A minibinder against the glycine cleavage system transcriptional repressor

The target, from Paraphotobacterium marinum, had this sequence: MMNNYLIINLIGKDQIGIANQIIEFITNSGCNIIDSNINIFGEQFTATFFVYSNSINILKLENNLPLKAQSLNLLSVTKITKNHLDIANQKYKYLIQVPDSIGIIKNIISLFKNHKINIQSLNTKLKDVNSTNFLCIEIIVRSNNMITLNNLKKELEIICSKLSASLNTYVINDEET

The 78-residue starting binder was: DSREVLVSQAKRVFRELKRELRRRGNVEVSGPILTNEKGELFLEVSIQSDSDSDSARGNAKDLERVRREVESIFRELQ

Co-folded model of the target and the binder:
Amino acid sequence: MMNNYLIINLIGKDQIGIANQIIEFITNSGCNIIDSNINIFGEQFTATFFVYSNSINILKLENNLPLKAQSLNLLSVTKITKNHLDIANQKYKYLIQVPDSIGIIKNIISLFKNHKINIQSLNTKLKDVNSTNFLCIEIIVRSNNMITLNNLKKELEIICSKLSASLNTYVINDEET
Amino acid sequence: DSREVLVSQAKRVFRELKRELRRRGNVEVSGPILTNEKGELFLEVSIQSDSDSDSARGNAKDLERVRREVESIFRELQ
Repeated sequence: MMNNYLIINLIGKDQIGIANQIIEFITNSGCNIIDSNINIFGEQFTATFFVYSNSINILKLENNLPLKAQSLNLLSVTKITKNHLDIANQKYKYLIQVPDSIGIIKNIISLFKNHKINIQSLNTKLKDVNSTNFLCIEIIVRSNNMITLNNLKKELEIICSKLSASLNTYVINDEET
Repeated sequence: DSREVLVSQAKRVFRELKRELRRRGNVEVSGPILTNEKGELFLEVSIQSDSDSDSARGNAKDLERVRREVESIFRELQ
């Protein structure tokens, strides 16, 4: 059985050097971090790591990571998994700044669902711009269907115009040649 | 297509810059190259370097300078 990918989620009270200790532990286990996300929310350290290695190293990491996390007072969840089938699809980024109101994220996300476009990542941050609170929304998708993407963009432009929101769209070009 | 050529040139320049920064200063630079609707290219730069307490303060100023240099080089390619 080819088990070369592991996802790791961690949460616990933030401490200086905690990210470094986890990254060193993963790296010293002979595993490569493909993707990661580390955030401090309130007093809590939160992190996700997507890890690749040979199956022996992945099993060792899956077995040993919980004890390392516990030594740092972190809750951990791990799962052996696979890479996504549509990884070769073109990535697009949408940046939206909109005056904050309840239900905005739901309304914007529903447009992606209605066009059958899976959201790869969603990040939001409340930001003060000229004494007005704006919700800054970053959405990344993968799609090779230009007709669907164009229709989605038209609907995003309409809703953003109604909400006095800005919309910026980008193609994300691969860093690897 | 001139857009494809520009993206290829930007990737080569960014790759060379990443190699040079890693070799000289143990600075790792990453980030996607973005293309907007007008065909303009942008680089979202993430910069990492070795950290210790004294080096961290100096690195913050150096990293901001490196970030500005990367962005300036990238703008000149266009």

The site centred on a strand near the target's C-terminus. In the starting model the binder's first strand ran alongside it, with I33 and T35 hydrogen bonding through their backbones to target N173 and V171. Binder L34 lay against target Y170 and I172, while binder N36 and F42 also met Y170. Charged residues surrounded this patch: binder E37 paired with target K153, binder E44 with target K93, and binder K18 with target E175.

Nothing here was made or assayed; all structures and binding effects were computed. Each variant was built on the parent sequence, meaning the best design up to that point, and compared with it.

On the matter of G31N with E37V, predicted binding suffered. Binder G31 had no lasting contact, but E37, in the loop after the first strand, had formed a salt bridge with target K153 and a hydrogen bond with T169, despite lying near the acidic E157. Valine could provide neither. The variant could not be placed reliably on the target, so the loss of those bonds was only a possible cause.

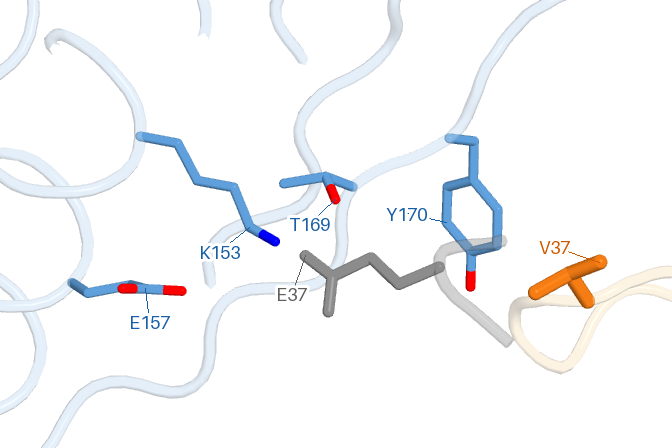
E37V on the parent's pose near target K153, E157 and T169, with the old side chain gray, the new one orange and target residues blue. In every panel, a dashed line is a polar contact in that particular model; a bond that most other predictions lack is treated as absent in the text.

The P32H, L34N and N36D variant was expected to bind less tightly than the parent sequence. All three changes fell in the binder's first strand, where P32 had grazed target I172 and N173, L34 had covered Y170 and I172, and N36 had touched Y170. No dependable complex emerged. A polar asparagine seemed a poor match for that hydrophobic patch, though its effect was not isolated.

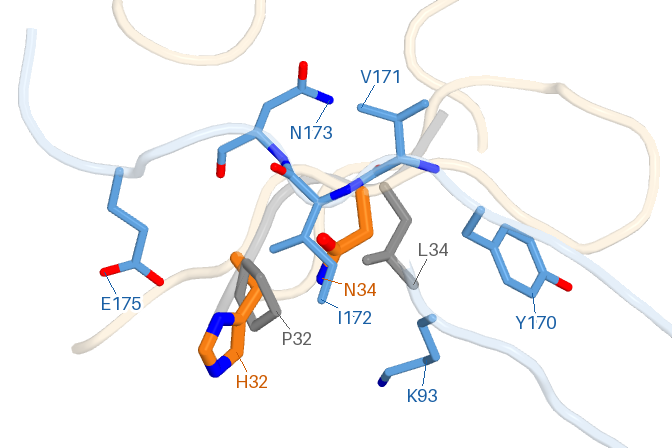
L34N and P32H, laid onto the parent's pose, near target Y170, I172 and N173.

Relative to the parent sequence, R15K with E37V made a poorer predicted binder, and its position on the target was uncertain. R15, in the binder's first helix, had no steady contact, and lysine preserved its charge. Suspicion therefore fell again on the valine and the missing carboxylate opposite target K153.

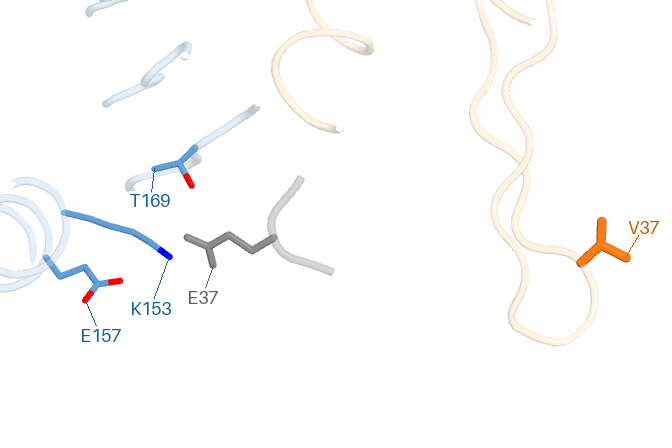
E37V on the parent's pose, with target K153, E157 and T169.

Introducing L34V and E44F brought a decline in computed binding, with no trustworthy pose. Valine shortened the side chain facing target Y170 and I172. Phenylalanine, on the binder's second strand, removed the acid that had paired with target K93. It also removed a like charge near target E138, but any relief there was apparently insufficient.

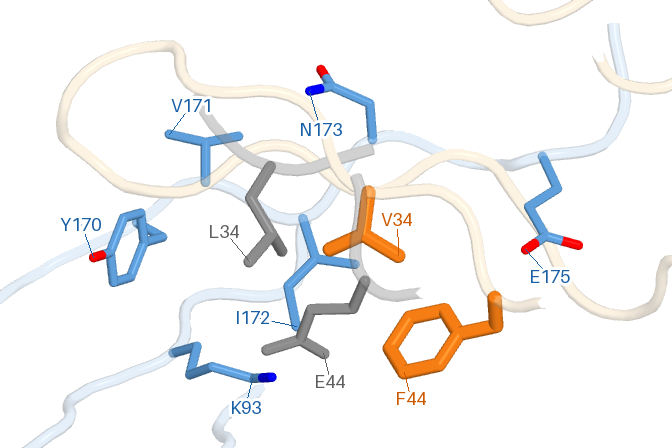
L34V and E44F on the parent's pose, near target K93, Y170 and I172.

Modelled with the target, the I33L and E44I variant was seemingly a weaker binder and found no convincing placement. Binder I33 had bonded to target N173 through its backbone, which leucine could in principle still do, although it favors strands less than isoleucine does. E44I again gave up the charge facing target K93.

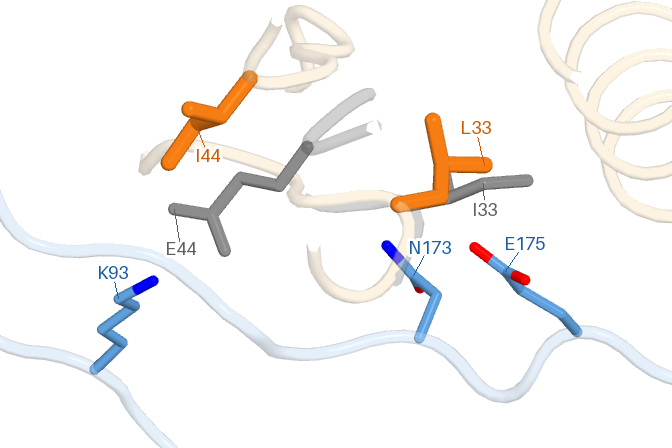
I33L and E44I, with target K93, N173 and E175.

According to the structural model, R15K with L34I decreased binding. Both changes were conservative, yet the binding mode became uncertain. With binder R15 making no steady contact, one possibility was that target Y170 and I172 suited leucine's shape better than a side chain branched next to the backbone. The contacts did not settle it.

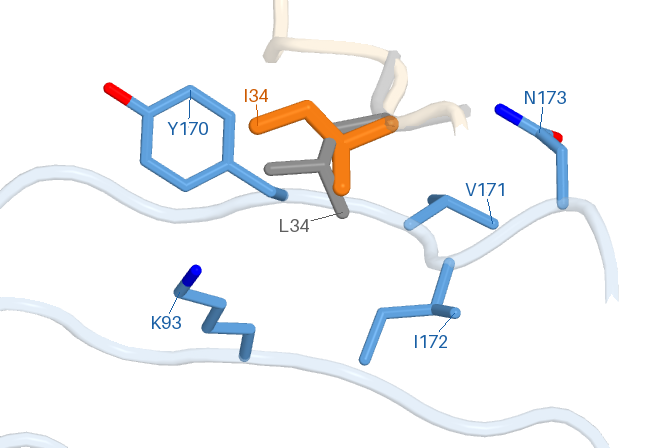
L34I beside target Y170, V171 and I172.

For G31E with E37W, predicted binding worsened. The first change put an acid where the binder had no steady contact, and the second put a bulky ring where glutamate had bonded to target K153 and T169. The complex was too uncertain to show new contacts, but tryptophan, like valine, could not have kept the salt bridge.

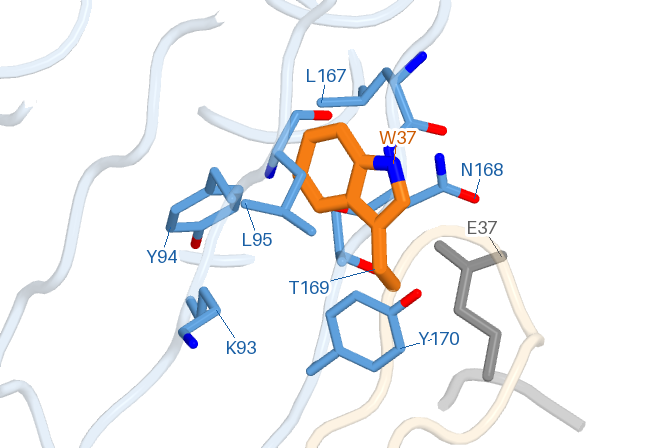
E37W laid onto the parent's pose, near target L95, N168, T169 and Y170.

The E37D and S51G variant was expected to bind far more tightly than the parent sequence. Binder D37 kept the salt bridge to target K153 and packed against it, while the T169 hydrogen bond and the close approach to E157 disappeared. G51, in a loop where serine had made no steady contact, just brushed target I40.

The binder also shifted. Its K11 traded a hydrogen bond to the backbone of target D174 for a salt bridge with that residue, its F14 reached target T177, and its P32 settled against I172. Binder V7 left target N173, and binder K18 lost its pairing with E175. A shorter acid and a more flexible loop may have allowed a better fit, though their contributions could not be separated. Both were carried forward.

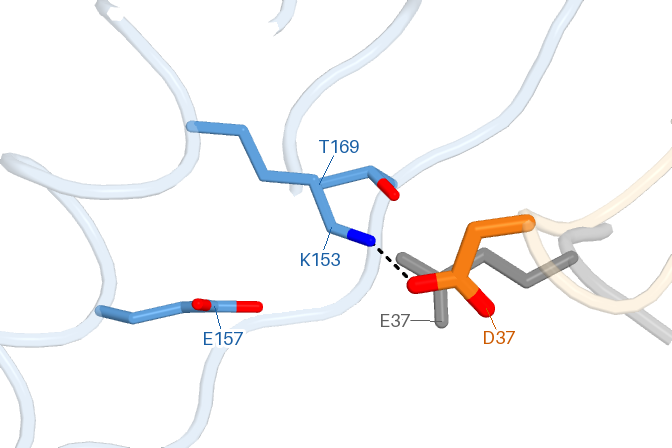
E37D with target K153, E157 and T169.

Against this new parent sequence, I33L, F42Y and R57N made a far poorer predicted binder, with no reliable pose. Binder I33 had been pairing with the backbone of target N173 and D174, F42 had rested on Y170, and R57, on the third strand, had lain across L95 and Y170. An added hydroxyl at 42 and a shorter side chain at 57 could each have disturbed the packing around Y170.

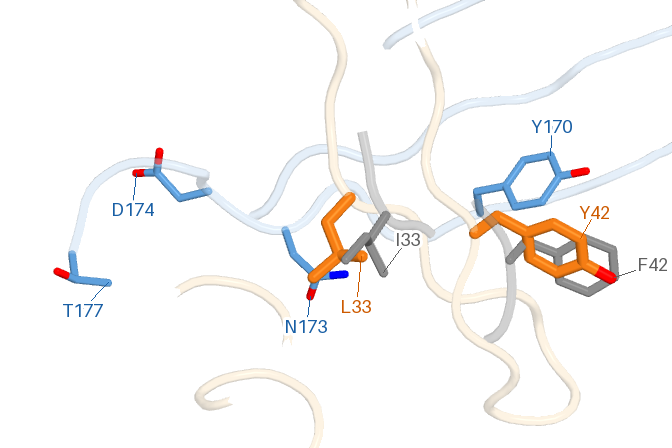
I33L and F42Y near target Y170, N173 and D174.

Introducing P32A, N36D and S53R gave an improvement in computed binding. Where binder P32 had pressed on target I172 and E175, alanine only skimmed D174 and E175. D36 stayed against target Y170, and R53 kept the backbone hydrogen bond that serine had made to target K125. The gains came in the first helix: K11 and F14 packed on target E176, with F14 leaving T177, and K18 hydrogen bonded to the T177 backbone.

Removing proline may have relaxed the paired strand, but no change was tested alone. N36D had also appeared in an earlier weaker variant, so its value was unclear. All three changes entered the parent sequence.

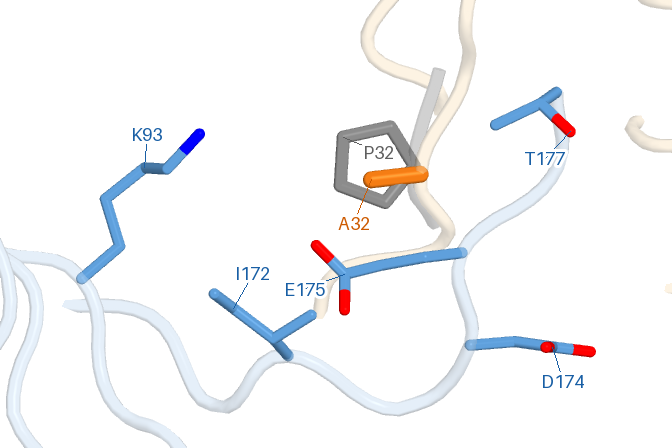
P32A with target I172, D174 and E175.

The modelled K18S, I33H and R57Y variant appeared a much weaker binder and could not be positioned with confidence. Serine was probably too short to reach target T177 as binder K18 had. Histidine put a polar ring into the paired strand, where I33 had packed on target D174, and tyrosine replaced the flexible arginine over target L95 and Y170.

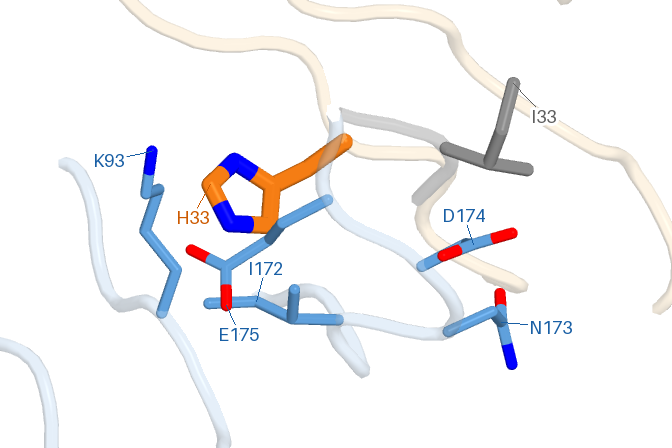
I33H on the parent's pose, near target I172, N173 and D174.

According to the model, L34V with R57H decreased binding sharply. Here the contacts could be read. Binder V34 still met target Y170 and I172, whereas H57 held Y170 but lost L95. Binder R53 and D54, also on the third strand, lost their hydrogen bond to target K125 and salt bridge to K127. Binder K11 gained packing on target D174, and like-charge approaches to target K93 and E138 vanished, without making up the difference. Arginine's length may have helped seat the third strand, although valine could have shared the blame.

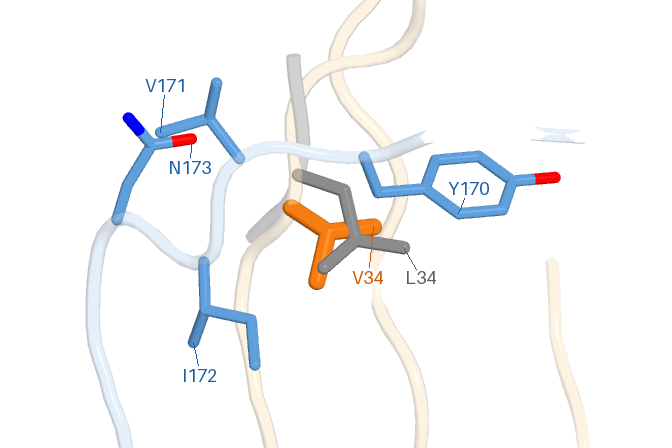
L34V against target Y170, V171 and I172.

As for F14K, L34F and E44R, predicted binding suffered badly, and no credible pose remained. The binder lost the aromatic ring that had rested on target E176 and acquired a larger side chain over Y170 and I172. E44R also turned the attraction to target K93 into a likely repulsion, despite offering a positive charge to nearby E138.

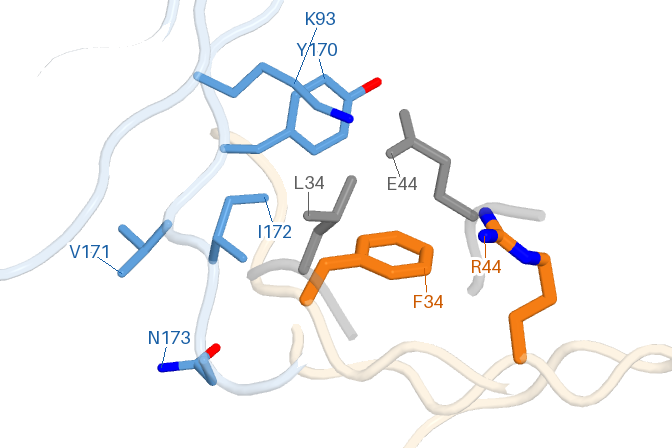
L34F and E44R near target K93, Y170 and I172.

The K11E, R15P and K18D variant was expected to bind far less tightly than the parent sequence, and its placement was unresolved. Binder K11 and R15 had formed salt bridges with target D174 and E176, and K18 had held T177. The changes turned a basic helix face acidic opposite an acidic stretch of target, and the proline probably disrupted the helix too.

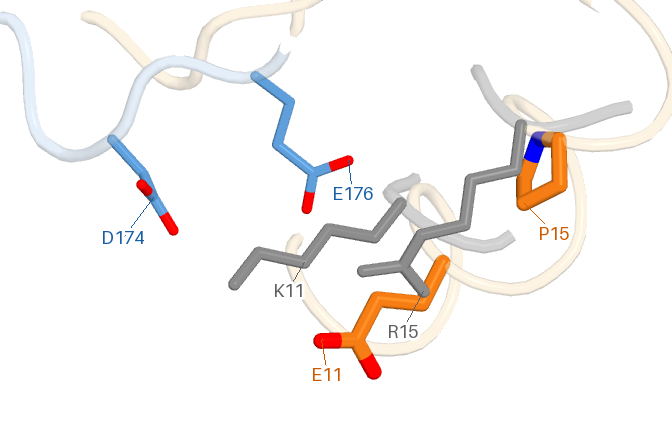
K11E and R15P on the parent's pose, with target D174 and E176.

Compared with the parent sequence, K11N with D50S made a much poorer predicted binder, again without a dependable pose. Serine removed a loop charge that had sat near target D14, which might have been expected to help. Asparagine, however, lacked the charge and reach with which binder K11 had engaged target D174 and E176, making it the likelier cause.

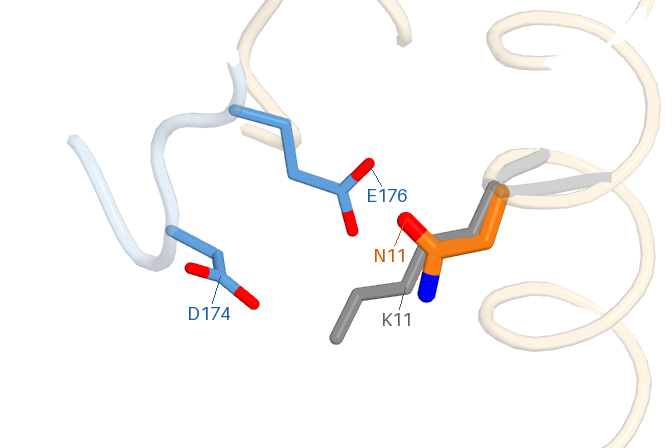
K11N on the parent's pose, beside target D174 and E176.

Introducing K11N, G31N and E44W produced a steep decline in computed binding and an uncertain complex. The binder gave up the charges that had paired with target D174 and K93. Its G31 had by then been bonding backbone to backbone with target E176, an approach that an added side chain might have hindered.

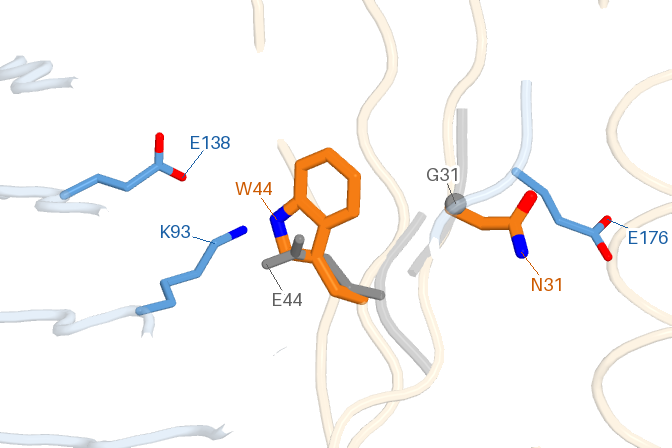
E44W and G31N on the parent's pose, near target K93, E138 and E176.

Modelled with the target, the R57D and I73L variant was seemingly a far weaker binder. Position 73, in the binder's second helix, had no steady contact before or after. Aspartate at 57 might have suited nearby target K93, but it made no lasting contact, and the packing on L95 and Y170 was gone. The binder shifted, losing the packing of K11 on target E176 and of D37 on K153, along with the R53 backbone bond to K125. Reach at 57 seemed to matter more than matching charge.

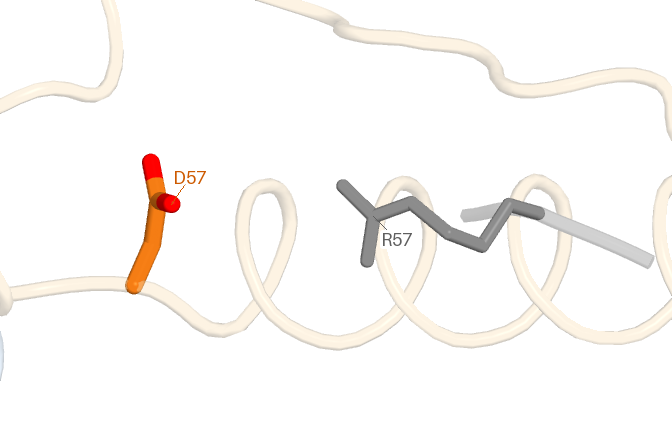
R57D, with the old binder laid onto the new pose and no target residue close enough to draw.

The best design carried P32A, N36D, E37D, S51G and S53R, and was predicted to bind far better than the start, with a confidently modelled interface. Its sequence was: DSREVLVSQAKRVFRELKRELRRRGNVEVSGAILTDDKGELFLEVSIQSDGDRDSARGNAKDLERVRREVESIFRELQ

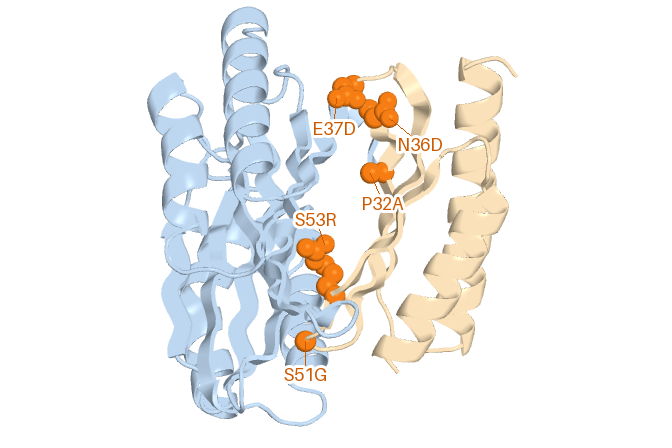
The final complex, with the target pale blue, the binder pale orange and side chains that differ from the start as orange spheres.

The predictions favored a binder strand paired with the target's C-terminal strand through the backbones of G31, I33 and T35, with alanine at 32 in the best design. Around target Y170 they favored L34, F42 and a long R57, which also covered target L95. They favored acids at binder 37 and 44, facing target K153 and K93, even though both lay near target acids in the final model. Along the first helix they favored basic K11, R15 and K18, together with F14, against the target's acidic end from D174 to T177. At the edge, the binder's R53 backbone and D54 side chain held target K125 and K127.

The changes to avoid, on these predictions, were hydrophobic replacements for the acids at 37 and 44, loss or reversal of the helix's positive charge, replacement of R57, and even conservative changes at 33 and 34. Since every variant combined changes, these preferences remained inferences, best supported where different variants pointed the same way.